Scientist: The target is a metal-sensitive transcriptional regulator from Chloroflexota, possibly just one domain of it. Its site is a helical surface mixing hydrophobic and polar side chains.

The target sequence is: MWSGGVDPSREKEILDRLKRIEGQVRGIQRMIEERRGCEPVVTQILSAKTALERVAAEVVATSIEECLRERPPHQAQQEIARLVRLLSRAG

The starting 68-residue minibinder is: SSKPIEEMSKEELKEFLKQDIKDLKAFRKKIKKLGASSPKLDKRLKEFIKWQKEWEKEVKKEIKEEKQ

In silico complex, binder last:
């Protein structure tokens, strides 16, 4: 759950990256409408995928950083384990 | 969907910590690769992994003492 002690500047940075990715996806739509070849379209899709993986990693890393700052390790460990495993599933 | 730590046997806790340490090490590497880490976060993760390793060591010691 995204809530609590998240630094507002970290939230804005994540949202800005998502806005840039939105632009990438719109660009891919235009490439398909323009009937660009398979290779440039797939390459741009893979670029957007990598950008989303980075955003997911930042979201999880931010959440873990907050847990580590705000709580003693014994109170944070199961939540941190859950968050760590969430990123491994997302790929 | 995992059992609360307070409800784990010592053998279950040992296995939880073993897997948790592996997952934390992999996570630390993955966020570096993806550019989502920082020196400060990396240091905190390294320290947290150290705490988990120390706890695993203590649990293993307790299991040995119970078998004697």
């Amino acid at each position: 759950m995204w809530s609590g002690g998240v630094d507002p500047s970290r939230e804005k940075e994540i949202l800005d990256r998502l806005k840039r990715i939105e632009g990438q996806v719109r660009g891919i739509q235009r490439m398909i409408e323009e009937r660009r070849g398979c290779e440039p379209v797939v390459t741009q899709i893979l670029s957007a995928k990598t950008a989303l993986e980075r955003v997911a990693a930042e979201v999880v890393a931010t959440s873990i950083e907050e847990c580590l700052r705000e709580r003693p390790p014994h109170q944070a460990q199961q939540e941190i384990a859950r968050l760590v495993r969430l990123l491994s599933r997302a790929g | 969907s995992s059992k609360p730590i307070e409800e784990m046997s010592k053998e279950e806790l040992k296995e939880f910590l073993k897997q948790d340490i592996k997952d934390l090490k992999a996570f630390r590497k993955k966020i570096k690769k993806l550019g989502a880490s920082s020196p400060k976060l990396d240091k905190r993760l390294k320290e947290f992994i150290k705490w988990q390793k120390e706890w695993e060591k203590e649990v293993k010691k307790e299991i040995k003492e119970e078998k004697q």

Colleague: The site spans target Glu53 to Leu87 and faces two binder helices. Every structure here, like every gain, loss or tie, is computed rather than measured.

Scientist: Each candidate mutates the working design, the best binder so far. What happens with p.Phe16Trp and p.Phe27Lys?

Colleague: Predicted binding is sharply reduced. In the binder's first helix, Phe16 originally touches target Ala81, while Phe27 sits against target Val60, Ile64, Val84 and Leu87. The candidate has no reliable placement. Burying a charge in that hydrophobic patch is probably costly, though either mutation could contribute.

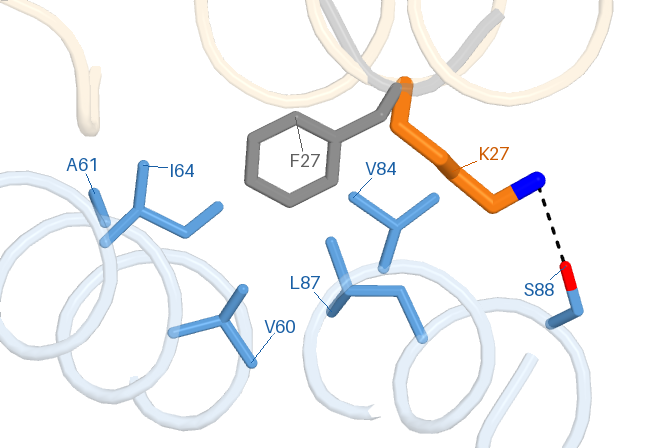
Binder p.Phe27Lys, old side chain gray and new orange, with target Val60, Ile64, Val84 and Leu87 in blue. The close-ups each come from a single predicted structure, whose polar contacts are dashed; the text follows the consensus of the predictions, so the two can differ.

Scientist: What about p.Ile5Lys with p.Trp55Ala?

Colleague: Predicted binding is essentially unchanged. Ile5, in the binder's opening loop, rests on target Gln77 and Gln78, whereas lysine only grazes target Arg82. Alanine in the second helix drops Trp55's contact with target Gln77. Neither original side chain seems essential.

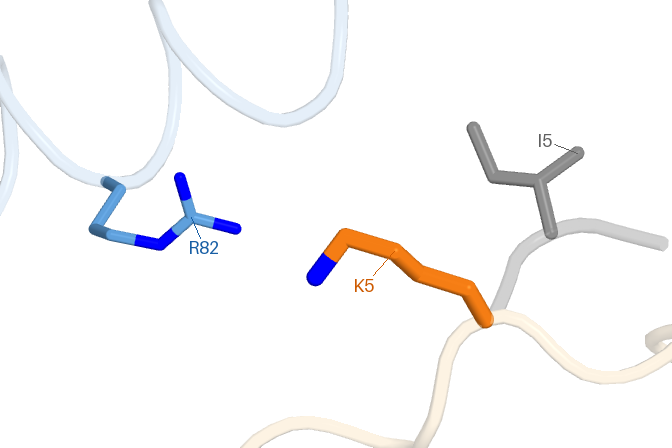
Mutation p.Ile5Lys near target Arg82, with the old binder overlaid on the new pose.

Scientist: And p.Met8Asp with p.Phe27Met?

Colleague: That candidate underperforms in silico. Binder loop position 8 loses a faint contact with target Gln78. Methionine at 27 keeps target Ile64 and Val84 but loses Val60 and Leu87, suggesting that a flexible chain covers the patch less fully than a ring.

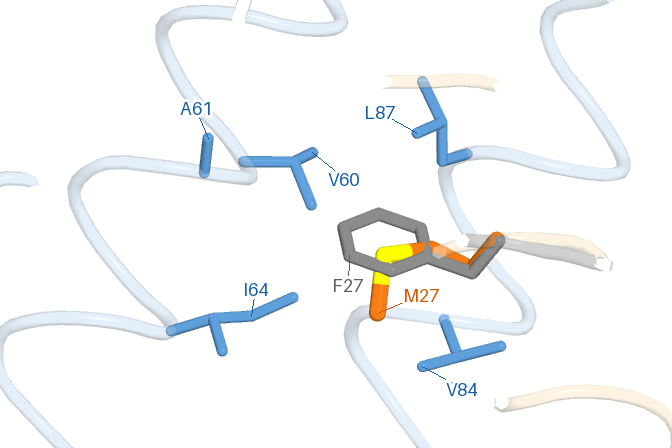
Mutation p.Phe27Met beside target Val60, Ile64, Val84 and Leu87.

Scientist: How do p.Leu24Asp and p.Phe48Leu fare?

Colleague: They are strongly disfavored by the calculation, with no dependable pose. Binder Leu24 originally brushes target Ile80 and Val84, and the second helix's Phe48 lies against target Leu68, Pro73, Gln77 and Ile80. Adding charge near hydrophobic residues and shrinking the ring could both hurt.

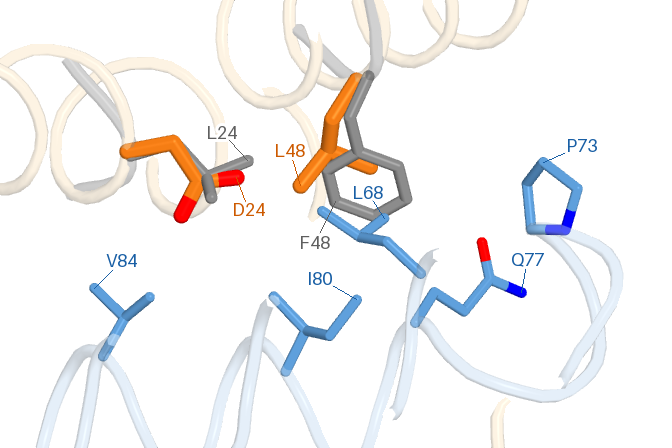
Mutations p.Phe48Leu and p.Leu24Asp overlaid on the earlier pose, with target Leu68, Pro73, Ile80 and Val84.

Scientist: Take p.Pro4Ser with p.Gln52Leu.

Colleague: They tie with the working design in silico. Before and after, binder position 4 only skims target Gln78, and position 52 skims target Gln77. Contacts gained elsewhere may offset others lost.

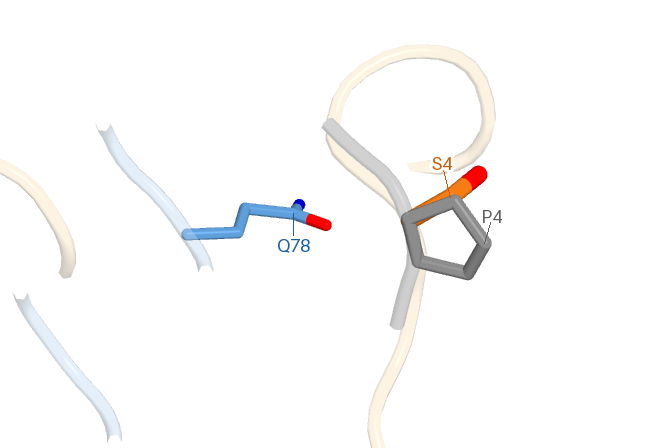
Mutation p.Pro4Ser beside target Gln78.

Scientist: What do p.Phe48Lys and p.Trp55His do?

Colleague: Predicted binding is reduced. Binder Lys48 replaces the ring's broad packing with a hydrogen bond to target Pro73's backbone, and binder His55 loses target Gln77. Since alanine at 55 is tolerated in another pairing, losing Phe48 is the likelier cause.

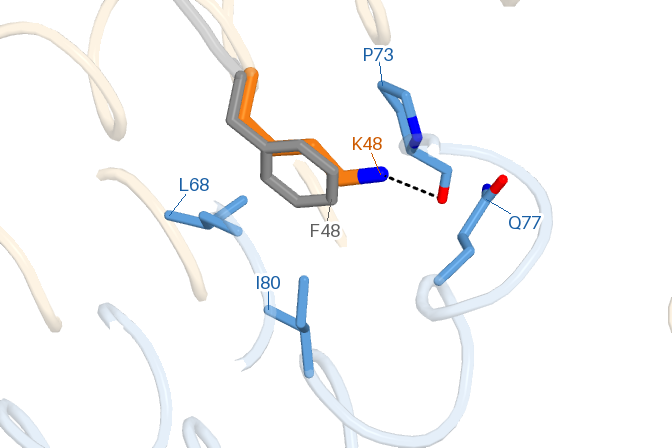
Mutation p.Phe48Lys with target Leu68, Pro73, Gln77 and Ile80.

Scientist: And p.Leu24Ala with p.Lys30Arg?

Colleague: The pair underperforms badly in silico. Lys30, in the binder's first helix, originally leans on target Leu87 and hydrogen-bonds to its backbone. The candidate cannot be placed reliably, so arginine's different shape and the trimmed Leu24 both remain suspects.

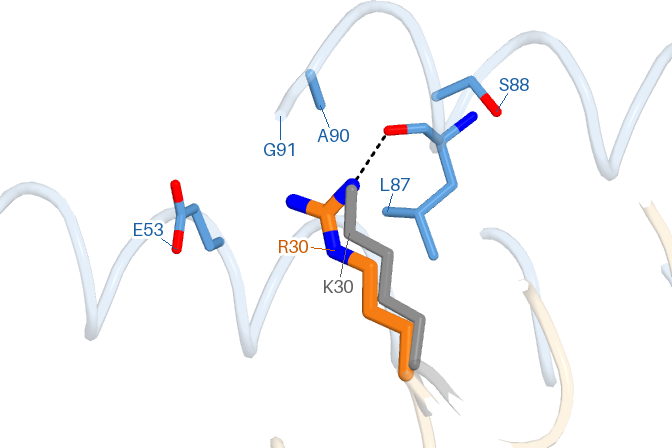
Mutation p.Lys30Arg near target Glu53, Leu87 and Ser88.

Scientist: How about p.Ile5Lys with p.Ala36Gly?

Colleague: Predicted binding stays about level. Binder Lys5 makes only glancing contacts. In the loop between the binder's helices, Ala36 touches target Ala57 and Glu58; glycine trades that packing for a backbone hydrogen bond to the same glutamate.

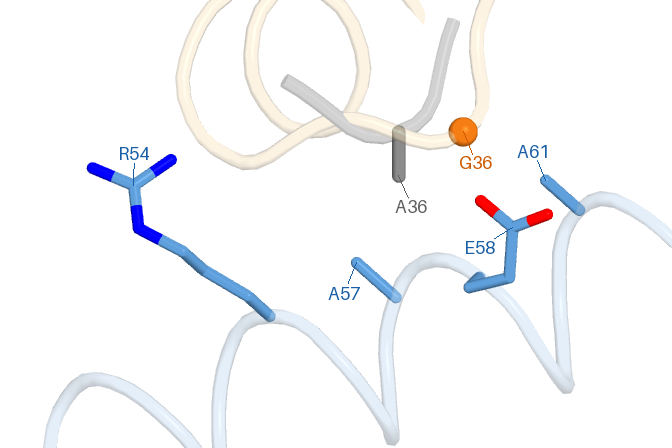
Mutation p.Ala36Gly beside target Arg54, Ala57 and Glu58.

Scientist: What comes of p.Asp20Gln and p.Leu24Tyr?

Colleague: The calculation has no real preference. Binder Tyr24 packs more fully than leucine, against target Ile80, Ala81 and Val84, while position 20 still makes only light contact. The binder's opening loop loses its hold on target Gln77 and Gln78, perhaps cancelling the gain.

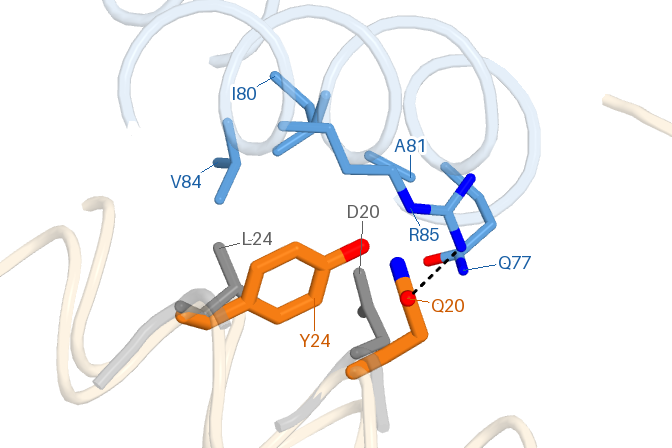
Mutations p.Leu24Tyr and p.Asp20Gln with target Gln77, Ile80, Ala81, Val84 and Arg85.

Scientist: And p.Asp23Phe with p.Leu34Trp?

Colleague: Predicted binding is greatly reduced, and no trustworthy pose emerges. Binder Asp23 originally forms a salt bridge with target Arg85, and binder Leu34 meets target Glu53 and Ala57. Losing the charge pair or crowding the first helix's end might explain it.

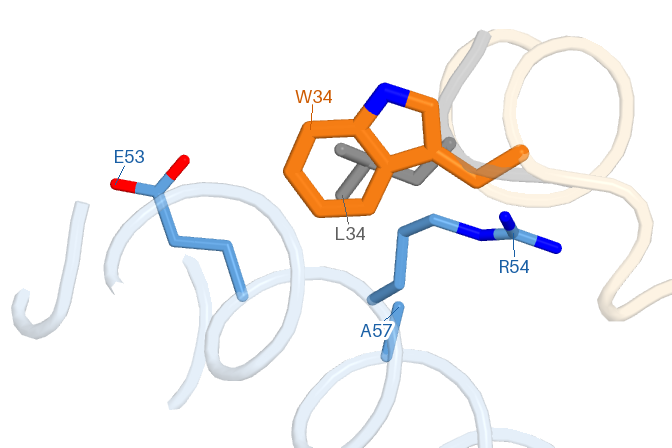
Mutation p.Leu34Trp near target Glu53, Arg54 and Ala57.

Scientist: Consider p.Phe27Tyr with p.Leu41Ile.

Colleague: They are disfavored by the calculation, and the placement is uncertain. Tyrosine would bring a hydroxyl to Phe27's hydrophobic patch. Isoleucine branches nearer the backbone, which could disturb the second helix where binder Leu41 meets target Ala61 and Glu65.

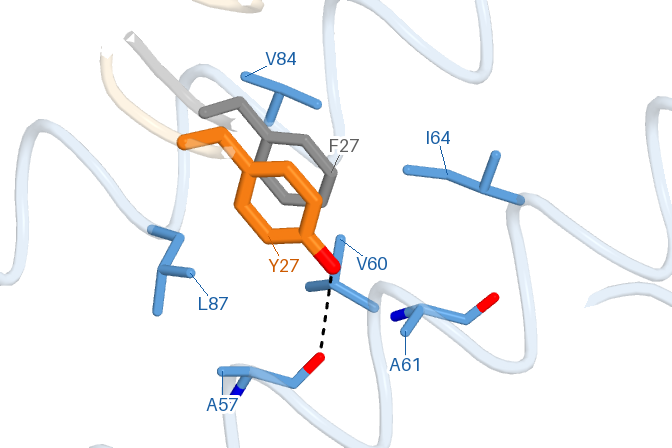
Mutation p.Phe27Tyr with target Val60, Ile64, Val84 and Leu87.

Scientist: What about p.Ala36His and p.Gln52Arg?

Colleague: They underperform heavily in silico, leaving no credible pose. Since glycine is tolerated at binder position 36, histidine may be too bulky beside target Ala57 and Glu58. Arginine also adds charge where binder Gln52 grazes target Gln77.

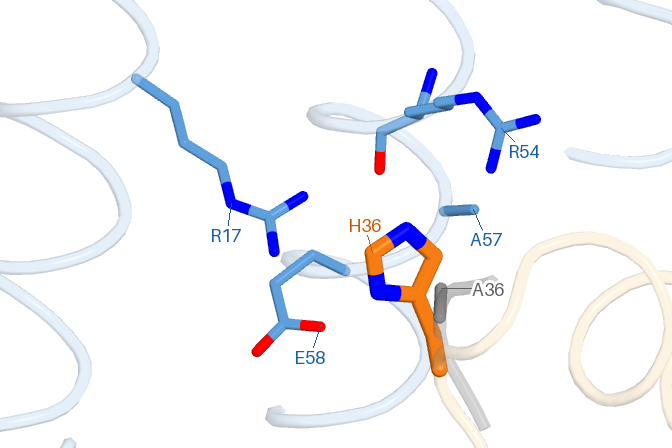
Mutation p.Ala36His near target Arg17, Arg54, Ala57 and Glu58.

Scientist: And p.Ile5Gln with p.Met8His?

Colleague: Predicted binding is effectively unchanged. Both binder positions give up their contacts around target Gln78, again suggesting that the opening loop contributes little.

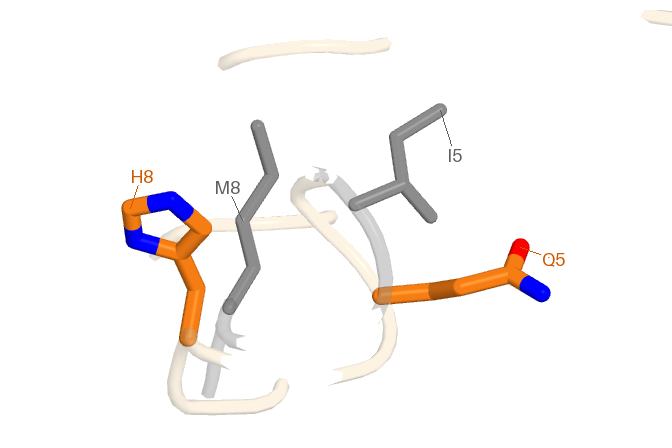
Mutations p.Ile5Gln and p.Met8His, with the old binder overlaid on the new pose and no target residue close enough to draw.

Scientist: How do p.Lys30Thr and p.Leu45Tyr fare?

Colleague: The calculation strongly disfavors them and cannot settle on a pose. Threonine is probably too short for binder Lys30's bond to target Leu87. Tyrosine might also crowd the spot where binder Leu45 brushes target Ile64 and Leu68.

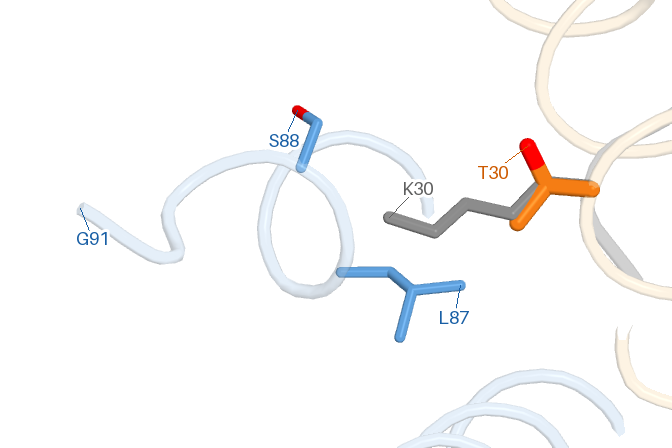
Mutation p.Lys30Thr beside target Leu87, Ser88 and Gly91.

Scientist: What about p.Asp20Leu with p.Trp51Tyr?

Colleague: Predicted binding is improved, and this replaces the starting sequence as the working design. Binder Asp20 only skims target Ala81, whereas leucine nestles against it and target Gln77. In the second helix, binder Tyr51 reaches target Pro73 and His74, where tryptophan has no lasting contact. Leucine suits alanine's methyl group, and aromatic rings often stack on proline, so either mutation could help.

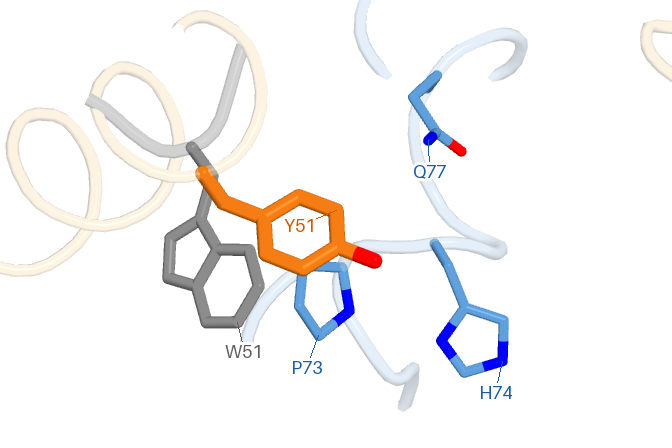
Mutation p.Trp51Tyr with target Pro73, His74 and Gln77.

Scientist: And p.Trp55Lys with p.Val59Ala?

Colleague: This candidate outperforms the working design in silico, so both mutations carry forward. Binder position 55 loses target Gln77, and 59 has no steady contact before or after. Elsewhere, binder Leu45 gains packing on target Leu68, binder Leu34 swaps a backbone hydrogen bond for packing on target Arg54, and binder Ala36 loses target Glu58. These shifts don't clearly explain the gain.

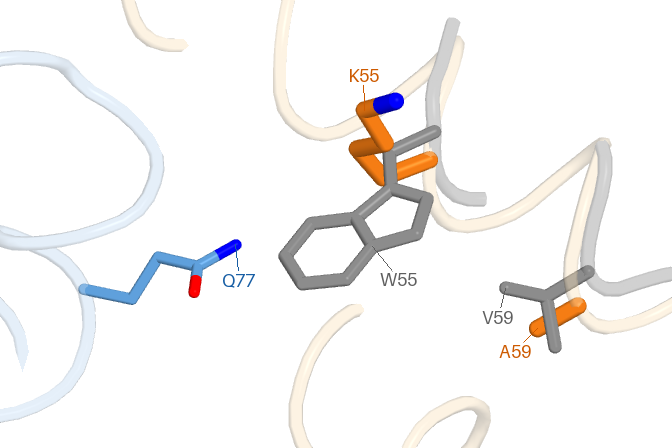
Mutations p.Trp55Lys and p.Val59Ala with target Gln77.

Scientist: What happens with p.Asp23Ser and p.Phe27His?

Colleague: Predicted binding is much reduced. Binder His27, smaller and more polar, loses target Val60. Binder Asp23 by now only brushes target Val84 and Arg85, and serine keeps just the former. Binder Arg44 also goes from packing against target Arg69 to a potentially repulsive approach.

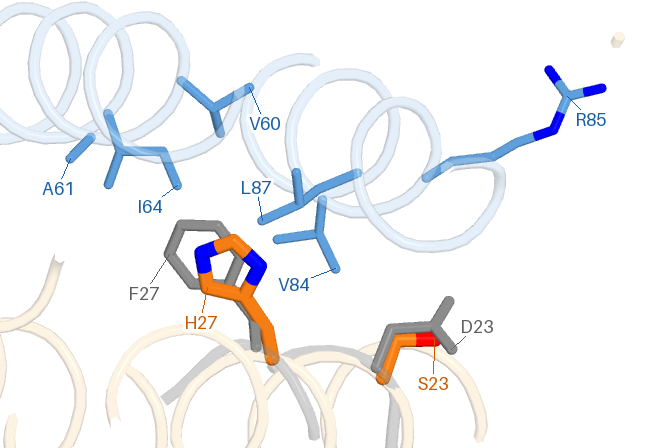
Mutations p.Phe27His and p.Asp23Ser with target Val60, Ile64, Val84, Arg85 and Leu87.

Scientist: And p.Ser2Ala with p.Asp23Gln?

Colleague: Predicted binding is about the same, so neither is kept. Binder position 2 still grazes target Gln78, while binder Gln23 rests more fully on target Arg85. A negative charge at 23 appears dispensable here.

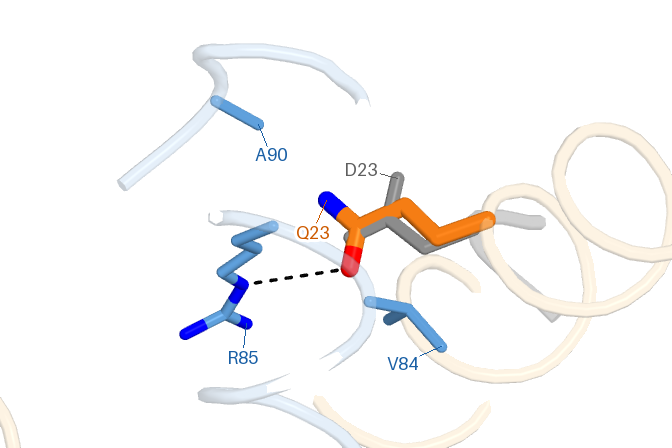
Mutation p.Asp23Gln near target Val84, Arg85 and Ala90.

Scientist: Which design comes out best overall?

Colleague: The one carrying p.Asp20Leu, p.Trp51Tyr, p.Trp55Lys and p.Val59Ala. It far outperforms the start in silico, with moderate confidence in its predicted interface.

Its sequence is: SSKPIEEMSKEELKEFLKQLIKDLKAFRKKIKKLGASSPKLDKRLKEFIKYQKEKEKEAKKEIKEEKQ

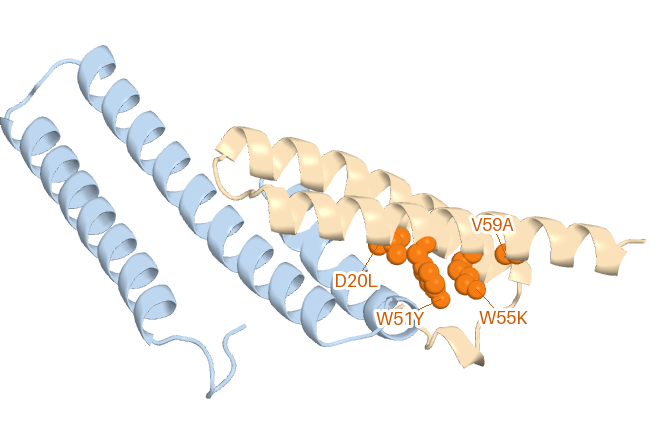
The final complex, target pale blue and binder pale orange, with side chains that differ from the start as orange spheres.

Scientist: So what does this target want from a binder?

Colleague: The predictions favor two phenylalanine anchors: binder Phe27 against target Val60, Ile64, Val84 and Leu87, and binder Phe48 against target Leu68, Pro73, Ala76, Gln77 and Ile80. They also favor binder Leu20 and Tyr51 together to extend the packing, and Lys55 with Ala59 outside it. On the binder, Lys30's hydrogen bond, leucines at 34 and 41, a sizeable hydrophobic residue at 24 and a small one at 36 seem worth keeping, while the opening loop tolerates change.

Candidates with charge or polarity at the anchors, a lost anchor ring, or extra bulk at binder positions 34, 36 or 45 are disfavored. Because the mutations all come in pairs, each single-position preference remains an inference.